# Reading a minibinder interface on tetraacyldisaccharide 4'-kinase

An arginine stands out from the largely hydrophobic helical surface at this site on tetraacyldisaccharide 4'-kinase from Flavobacteriales. Facing it is a 91-residue minibinder with three helices. All structures are computed, and statements about binding come from rating those modelled interfaces, not from measurement.

Target: MKWYNWILLPISLVYWIITSTRNLFFEIEIFKQNKFNIPIVGVGNITVGGTGKTPHSQYISELLQNNFKIAILSKGYGRRTKEFKYVNIDSNCDEVGDEPLQMKRNLPKEIVAVDHKRVNGVNKIMKEHPEINCIILDDAFQHRTVKIGFNILLCDYNNPIYNDWMLPVGLLRESKKGIKRADCVVISKCPENLTLEESNRIKKKLNFTKEVFFSKIIYDKIVSLNGNKTIEKSSLKKVLLVTGIANSSPIIEYLDKLNIQIKHLKYKDHFQYQKKDINKIIDNYKKENSEIIILTTEKDAQKMQEFEELSRFPVYYLKVSIDFIRNKDKFEEKIMKYVRAHS

Starting binder: TWWTEIIKILKKMLKIIKRVIKIVKKRKKRKDDEDDDDDKKKIKDLKKEIKKLIKKIKKEIRKMLKEVKKDKDKIRKIFLKIILKMLLKIW

Structure prediction before any mutation:
């Protein structure tokens, strides 16, 4: 425990009591849950920070879209407003948020919406789009006012909840006991070589009676900013990497494994690019004597698409997907079975 | 001190939570719902009291945030601001 965490410990206790009381009031039905006549799959976490919700929500959407008419509803973190809004391919990040926009661009045939009030969002989608027969709620684990029929909890392999503490001392948004609301747990960002023995130790430490799955991040195609072109990773010798994410180390390690030299322009998490920042990126690109590309994250690409100045330059992003280390078919079967039974 | 005030507020909240639990247990033992509206009003009033106590806690955390304001620990400030935004919202 870091020395400054001692000063914050009483505030963590306050936060724990308030969140535990709220959860208790849902358990004893003092707070009511809204039930909907549509299958609702939740993808969420109990920590602050990235656990891979967006790529998992995309994976589940891709699994379901061939058999079901789906809509994806999230909070729209980082947008200016809170009201209900549909996400379009031409939306901007300050209207809808970077992750909902990424979702829509990867799933252009699906309905993507944002609403701070998830009950209102579900009602509006069902009223305006009666053809929808499944809703995916992204980042809604704490939004208990919606009764989620199949609730998937993501836990980061590198920041396990059983070693974590309540905000602000740790990253937990609620007590670890909240895991009991999940219908399954996915341990995300696992190393590729995760053994069955370590998997079993993690499951034991979670003290979770239902199924636990293990997923890893896959770095997929390198795609142009407009999505029309790809570039072979083997053709790249040097990149100007531009990131505005919390942790760029995995991307750097991935590129290093491919023997790609990196010049890195690092920005803060959730960075809001301005014209001056774009011009700086362009100037750094122009200073390079070798033939390089400007490479960014999929999330940052959503923000950069708003700047026409970049259309003249080789700007690409590294697409992120997930895959399961084992039992992929069991995971898919559980979700498909739930949605079929409640359609 | 601000933490002693927070402890006082937490003790009041625990008393209110115990009263809510007692009302819920009493409701489960009864077969008819004749007193259901009275119990609903009691629970509503207790929820309002908890909300007021959360507002008082929020004020005390703001005092602490001002004391931390001169500190360059940006991570601590971010987490405290997140908690301030979430306290009434999660309720």
């Amino acid at each position: 425990m870091k020395w400054y965490n001692w000063i914050l410990l009483p505030i963590s206790l306050v936060y724990w009591i308030i969140t535990s009381t709220r959860n208790l009031f849902f358990e004893i039905e003092i707070f009511k849950q809204n039930k909907f006549n549509i299958p609702i799959v939740g993808v969420g976490n109990i920590t602050v920070g990235g656990t891979g919700k967006t790529p998992h929500s995309q994976y589940i959407s891709e699994l379901l879209q061939n058999n079901f008419k789906i809509a994806i509803l999230s909070k729209g973190y980082g947008r200016r407003t809170k009201e209900f809004k549909y996400v379009n391919i031409d939306s901007n990040c300050d209207e809808v948020g970077d992750e909902p926009l990424q979702m829509k661009r990867n799933l252009p045939k699906e309905i993507v919406a944002v609403d701070h009030k998830r009950v209102n969002g579900v009602n509006k989608i069902m009223k305006e789009h009666p053809e929808i027969n499944c809703i995916i709620l992204d980042d809604a684990f704490q939004h208990r006012t919606v009764k989620i029929g199949f609730n998937i909890l993501l836990c980061d392999y590198n920041n396990p909840i059983y070693n974590d503490w309540m905000l602000p001392v740790g990253l937990l948004r609620e007590s670890k006991k909240g895991i009991k609301r999940a219908d399954c747990v996915v341990i995300s960002k696992c190393p590729e070589n995760l053994t069955l023995e370590e998997s079993n130790r993690i499951k034991k430490k979670l003290n979770f009676t239902k199924e636990v799955f293990f997923s890893k991040i896959i770095y997929d195609k390198i795609v142009s900013l407009n999505g029309n072109k790809t570039i072979e990773k083997s053709s790249l010798k040097k990149v100007l990497l531009v990131t505005g994410i919390a942790n760029s180390s995995p991307i750097i390690e991935y590129l290093d494994k491919l023997n790609i030299q990196i010049k890195h322009l690092k920005y803060k998490d959730h960075f809001q690019y301005q014209k001056k920042d774009i011009n700086k990126i362009i100037d750094n690109y122009k200073k390079e004597n070798s033939e390089i590309i400007i490479l960014t994250t999929e999330k940052d690409a959503q923000k950069m698409q708003e700047f026409e100045e970049l259309s003249r330059f080789p700007v690409y992003y590294l697409k992120v997907s997930i895959d399961f280390i084992r039992n992929k078919d069991k995971f898919e079967e559980k979700i498909m079975k739930y949605v079929r039974a409640h359609s | 001190t601000w933490w002693t005030e927070i402890i006082k507020i937490l003790k009041k909240m625990l008393k209110i939570i115990k009263r809510v639990i007692k009302i819920v247990k009493k409701r489960k033992k009864r077969k008819d719902d004749e007193d259901d509206d009275d119990d609903k009003k009691k629970i509503k009033d207790l929820k309002k009291e908890i909300k007021k106590l959360i507002k008082k806690i929020k004020k005390e955390i703001r005092k602490m945030l001002k004391e931390v304001k001169k500190d360059k620990d940006k991570i601590r400030k971010i987490f405290l601001k997140i908690i301030l935004k979430m306290l009434l919202k999660i309720w």

Every substitution is in the binder, and each trial is compared with the parent, the best design so far.

## The helical face and the tail

Q: Val20 touches target Phe25 and Ile30, while Trp91, at the binder's tail, covers target Thr21, Arg22, Phe25 and Phe31. What does p.Val20Leu/p.Trp91Ile do?

A: Predicted binding is reduced, and no reliable pose emerges. Isoleucine probably cannot span the patch that tryptophan's broad ring covers, though Leu20 may contribute.

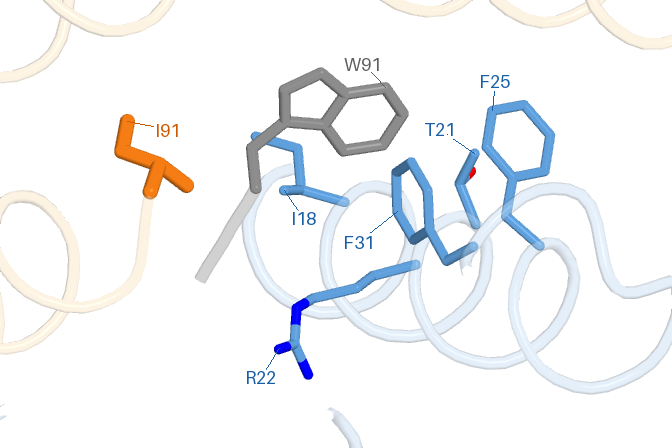
Position 91 in p.Trp91Ile, overlaid on the parent near target Arg22, Phe25 and Phe31, with old side chains gray, new ones orange and target residues blue. Here and below, any dashes link polar atoms that lie close in one sampled model; the text counts only contacts that most of the models share.

Q: Ile54 rests on target Ile18, and Met64 on target Ile7 and Ile11. How does p.Ile54Tyr/p.Met64Tyr fare?

A: The pair is predicted to be harmful. The binder's placement becomes uncertain, perhaps because bulky rings with polar tips fit poorly among isoleucines.

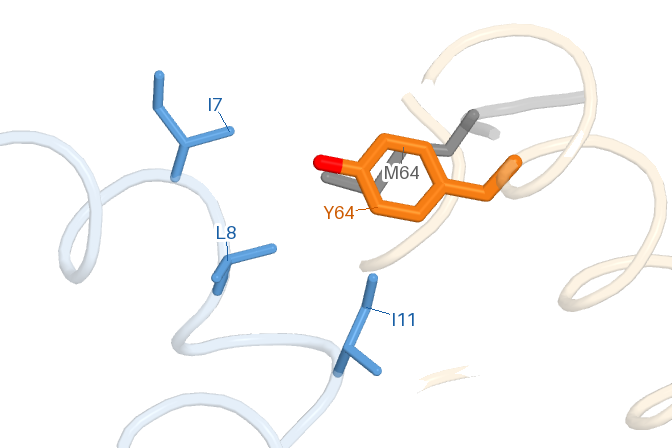
An overlay of p.Met64Tyr beside target Ile7, Leu8 and Ile11.

Q: Ile17 meets target Thr21, and Ile61 only grazes target Ile11. What follows p.Ile17Phe/p.Ile61Arg?

A: The modelled interaction gets weaker, with no dependable pose. Phenylalanine may crowd the helices, or arginine may bring charge into a nonpolar region.

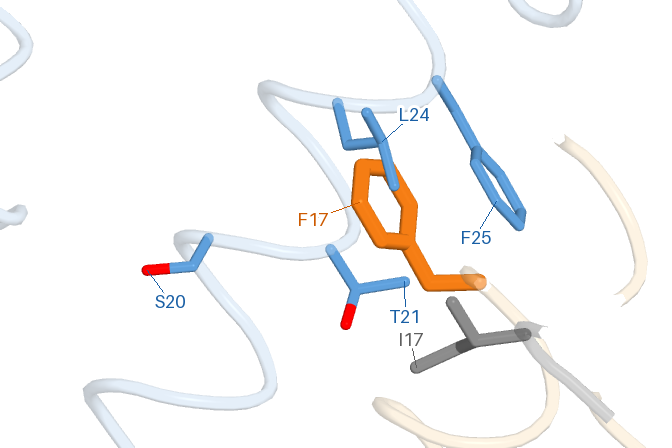
An overlay of p.Ile17Phe near target Thr21, Leu24 and Phe25.

Q: Lys74 has no consistent target partner, whereas Arg76 lies against target Tyr4 and Leu8. What about p.Lys74Glu/p.Arg76Lys?

A: This is expected to reduce affinity, and the docking is uncertain. Lysine keeps the charge but lacks arginine's flat end, which may matter for packing. The charge reversal at 74 could also be responsible.

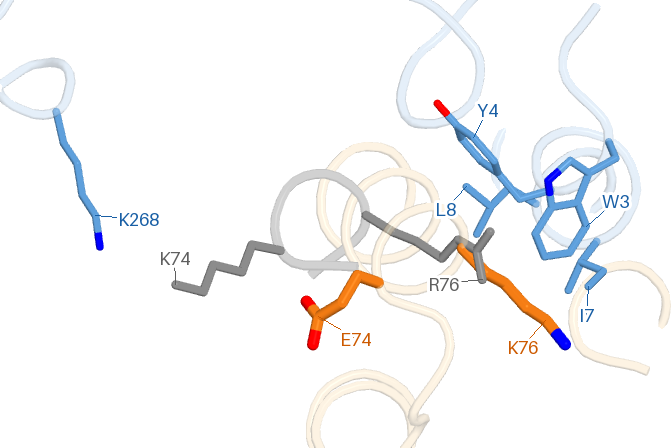
An overlay of p.Lys74Glu/p.Arg76Lys with target Tyr4, Leu8 and Lys268.

Q: Val20 and Trp91 both touch target Phe25. What happens with p.Val20Gln/p.Trp91Leu?

A: Predicted binding is weaker, again without a settled pose. Glutamine puts an amide on a greasy patch, and leucine offers less surface than tryptophan. Either could explain it.

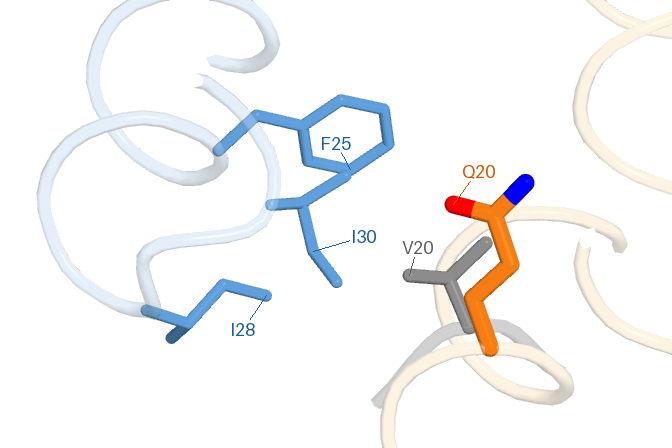
An overlay of p.Val20Gln beside target Phe25, Ile28 and Ile30.

## The target loops and the helix edge

Q: Phe79 contacts target Leu167, Pro168 and Leu171, and Ile83 contacts target Ile11, Tyr15, Leu167 and Pro168. What does p.Phe79Trp/p.Ile83Val bring?

A: Predicted binding is improved, and this becomes the parent. Trp79 keeps the same partners, Val83 lets go of target Ile11, and binder Asp73 gains a hydrogen bond to target Tyr4. A larger ring beside a smaller neighbour may fit the loop better.

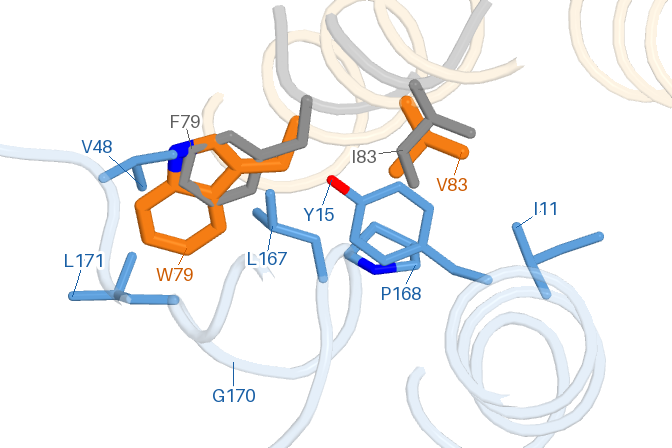
Substitutions p.Phe79Trp/p.Ile83Val with target Tyr15, Leu167, Pro168 and Leu171.

Q: Val24 touches target Ile28 and Ile30. Ile90 lies on target Tyr15, Thr19 and Arg22, its backbone hydrogen-bonding to that arginine. How does p.Val24Ala/p.Ile90Asn compare?

A: Predicted binding is stronger, so both are carried forward. Ala24 retains its partners, Asn90 sits against target Arg22 and Phe26, and binder Ile17 reaches target Phe25. Some contacts vanish, including binder Lys47's hydrogen bond to target Ile30. An amide may suit the polar area around the arginine, although neither substitution is tested alone.

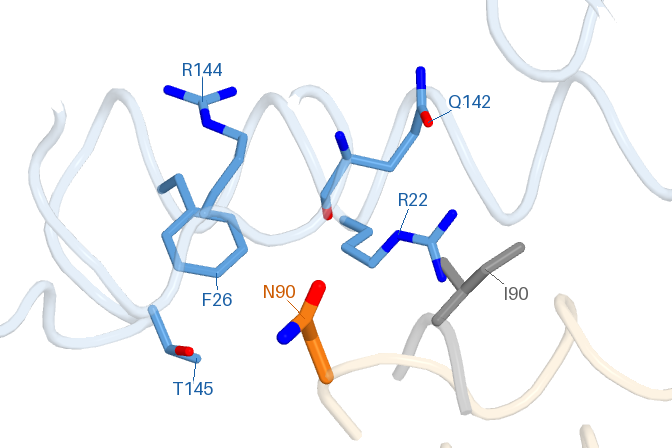
Position 90 in p.Ile90Asn near target Arg22, Phe26 and Gln142, with the old binder overlaid on the new pose.

Q: Ile17 now touches target Thr21 and Phe25, while Trp79 spans target Val48, Leu167, Pro168 and Leu171. What is the effect of p.Ile17Leu/p.Trp79Ile?

A: The modelled interaction gets weaker. Ile79 keeps only target Pro168, and Leu17 shifts to target Trp16 and Ile17. Binder Val20 and Ala24 lose target Ile30. The loop appears to favor a broad ring, but helix 1's altered packing may also count.

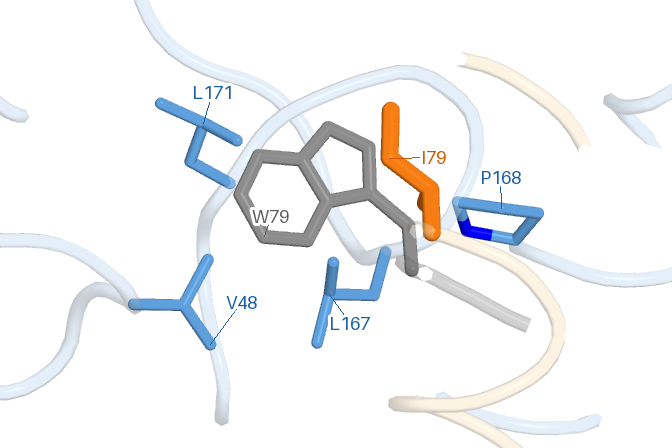
Position 79 in p.Trp79Ile with target Val48, Leu167, Pro168 and Leu171.

## The hydrophobic middle and its borders

Q: Ile50 leans on target Phe25, and Leu80 sits among target Leu8, Ile11 and Pro168. What comes of p.Ile50Val/p.Leu80Phe?

A: Predicted binding is greatly reduced, leaving no trustworthy pose. Phenylalanine may overfill the space at 80, while valine may fall short at 50.

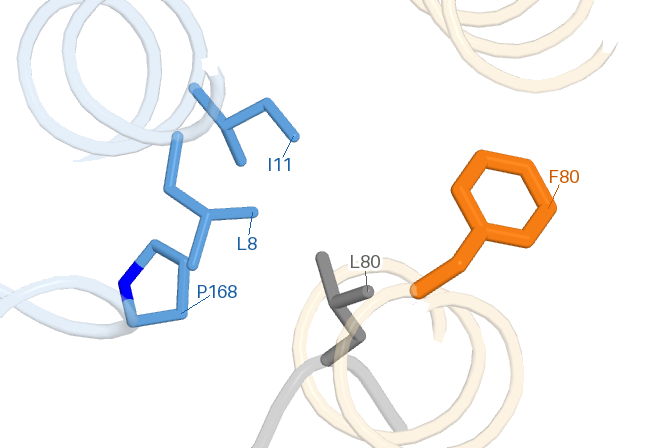
Position 80 in p.Leu80Phe among target Leu8, Ile11 and Pro168.

Q: Arg27 just brushes target Ile30, and Ile54 meets target Ile18. What does p.Arg27Glu/p.Ile54Ala do?

A: It is predicted to be very harmful, and the binder cannot be placed reliably. Alanine probably leaves a gap. Together with the tyrosine trial, this suggests that 54 needs a medium-sized side chain, although both trials include another substitution.

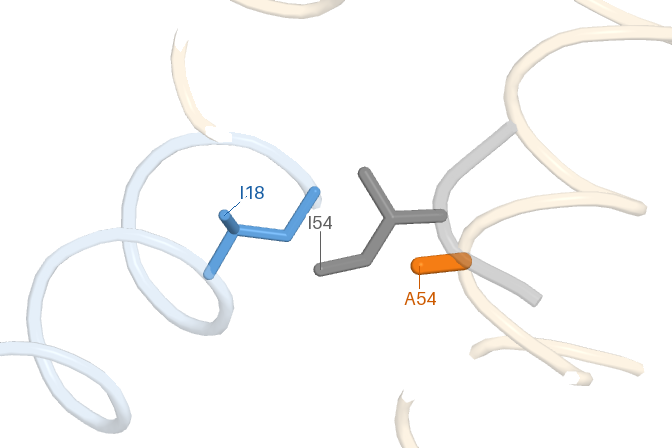
Position 54 in p.Ile54Ala facing target Ile18.

Q: Asn90 touches target Arg22 and Phe26, and Trp91 covers target Thr21, Arg22, Phe25 and Phe31. What about p.Asn90Trp/p.Trp91Ile?

A: Predicted binding is much weaker, with an uncertain pose. A ring at 90 apparently cannot stand in for the one at 91, and may itself be too bulky.

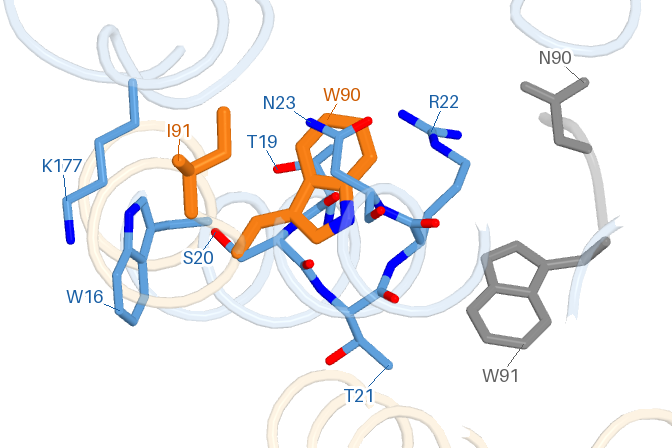
An overlay of p.Asn90Trp/p.Trp91Ile near target Trp16, Thr19 and Arg22.

Q: Leu80 contacts target Leu8, Ile11 and Pro168, and Leu87 contacts target Tyr15 and Ile18. How does p.Leu80Ile/p.Leu87Met fare?

A: The pair is expected to enhance affinity and becomes the parent. Ile80 keeps its partners, Met87 retains only target Ile18, and binder Ile61 gains target Ile11 as Met64 loses it. Binder Lys89 approaches the like-charged target Lys75 and Arg173. These contacts do not clearly explain the gain.

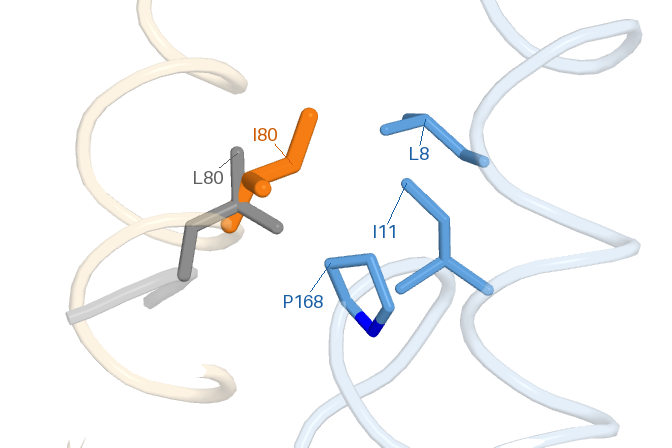
Position 80 in p.Leu80Ile among target Leu8, Ile11 and Pro168.

Q: Leu10 rests on target Ile17, and Ile57 on target Val14. What follows p.Leu10Gln/p.Ile57Arg?

A: The modelled interaction gets far weaker, and no convincing pose remains. Both substitutions put polar groups against nonpolar side chains, probably shedding water with little in return.

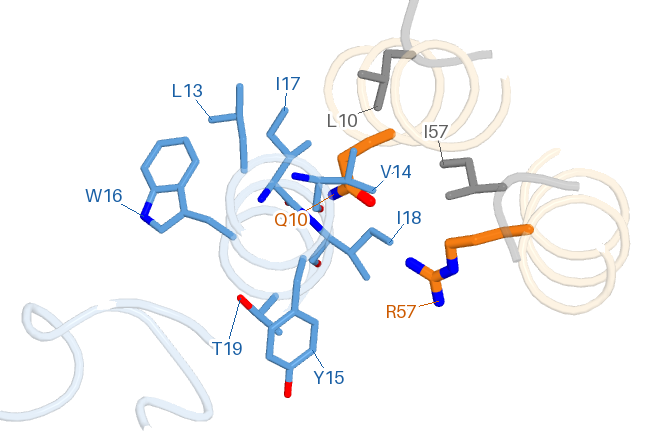
An overlay of p.Leu10Gln/p.Ile57Arg beside target Val14, Ile17 and Ile18.

Q: Leu10 touches target Ile17, and Ala24 touches target Ile28 and Ile30. What happens with p.Leu10Glu/p.Ala24Leu?

A: Predicted binding is reduced. Glu10 contacts target Leu13, Val14 and Ile17 and hydrogen-bonds to the Val14 backbone, but binder Leu24 and Val20 both lose target Ile30. Burying a charge may be costly, and leucine may be too large at 24.

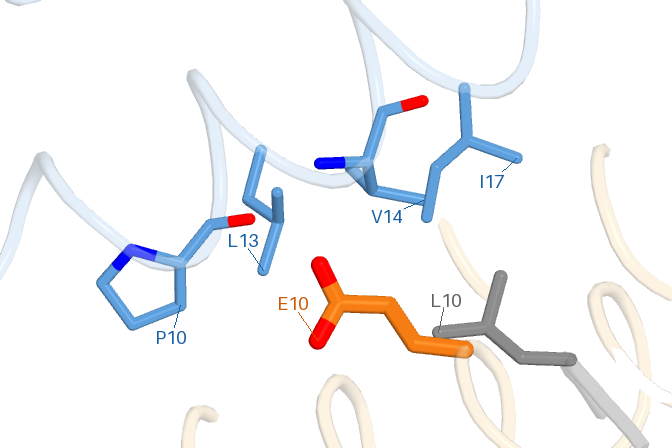
Position 10 in p.Leu10Glu with target Leu13, Val14 and Ile17.

## The polar rim and helix 3

Q: Lys47 lies against target Phe31. In the current parent, Asn90 touches target Arg22 and hydrogen-bonds to target His143 and the backbone of target Gln142. What does p.Lys47Tyr/p.Asn90Gln bring?

A: This is expected to reduce affinity sharply. Tyr47 keeps target Phe31. Gln90 stays on target Arg22 and bonds to it through its own backbone, but loses both earlier hydrogen bonds. The extra methylene may misplace the amide, though tyrosine could share responsibility.

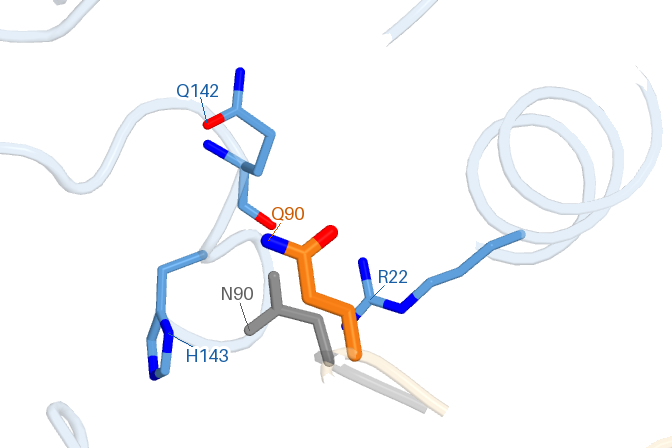
Position 90 in p.Asn90Gln with target Arg22, Gln142 and His143.

Q: Ile80 meets target Leu8, Ile11 and Pro168, and Val83 meets target Tyr15, Leu167 and Pro168. How does p.Ile80Val/p.Val83Ile compare?

A: Predicted binding is weaker. Val80 reaches only target Pro168, while Ile83 adds no partners. Binder Lys89 leaves its like-charged neighbours and hydrogen-bonds to target His143, but the lost packing at 80 probably outweighs this.

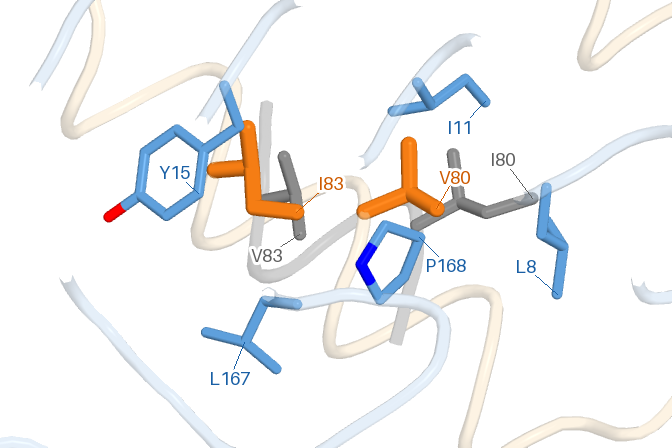
Substitutions p.Ile80Val/p.Val83Ile with target Leu8, Ile11, Tyr15 and Pro168.

## What the target asks of a binder

The best design carries p.Val24Ala/p.Phe79Trp/p.Leu80Ile/p.Ile83Val/p.Leu87Met/p.Ile90Asn. Its predicted binding is much stronger than the starting binder's, and its interface is modelled with confidence.

Final binder: TWWTEIIKILKKMLKIIKRVIKIAKKRKKRKDDEDDDDDKKKIKDLKKEIKKLIKKIKKEIRKMLKEVKKDKDKIRKIWIKIVLKMMLKNW

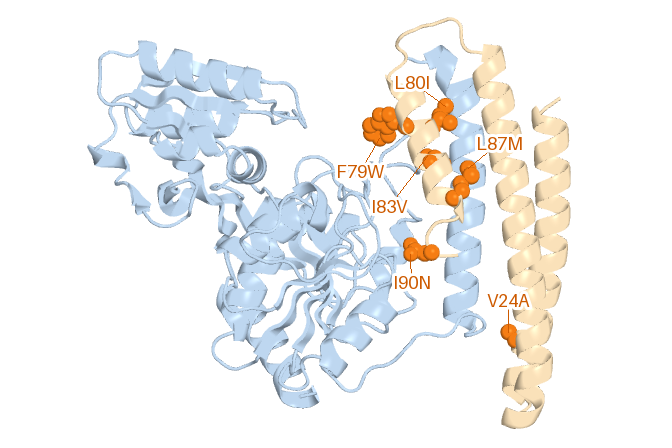
The final complex, with the target pale blue, the binder pale orange and side chains that differ from the start as orange spheres.

Because substitutions come in pairs, preferences at single positions are inferences. The predictions favor two aromatic anchors on the binder: Trp79 on the target loop around Pro168, and Trp91 across target Arg22, Phe25 and Phe31.

Along the target helix, they favor medium-sized aliphatic side chains at binder positions 10, 17, 20, 50, 54, 57 and 80, flexible methionine at 87, and small residues at 24 and 83. At the edges, they favor Asn90 beside target Gln142 and His143, and Arg76, which in the final model hydrogen-bonds to the backbone of target Pro168 and Val169.

The predictions argue against replacing either tryptophan with an aliphatic residue, putting rings or shorter side chains at 54 or 80, enlarging Asn90, and setting polar or charged groups against the hydrophobic face.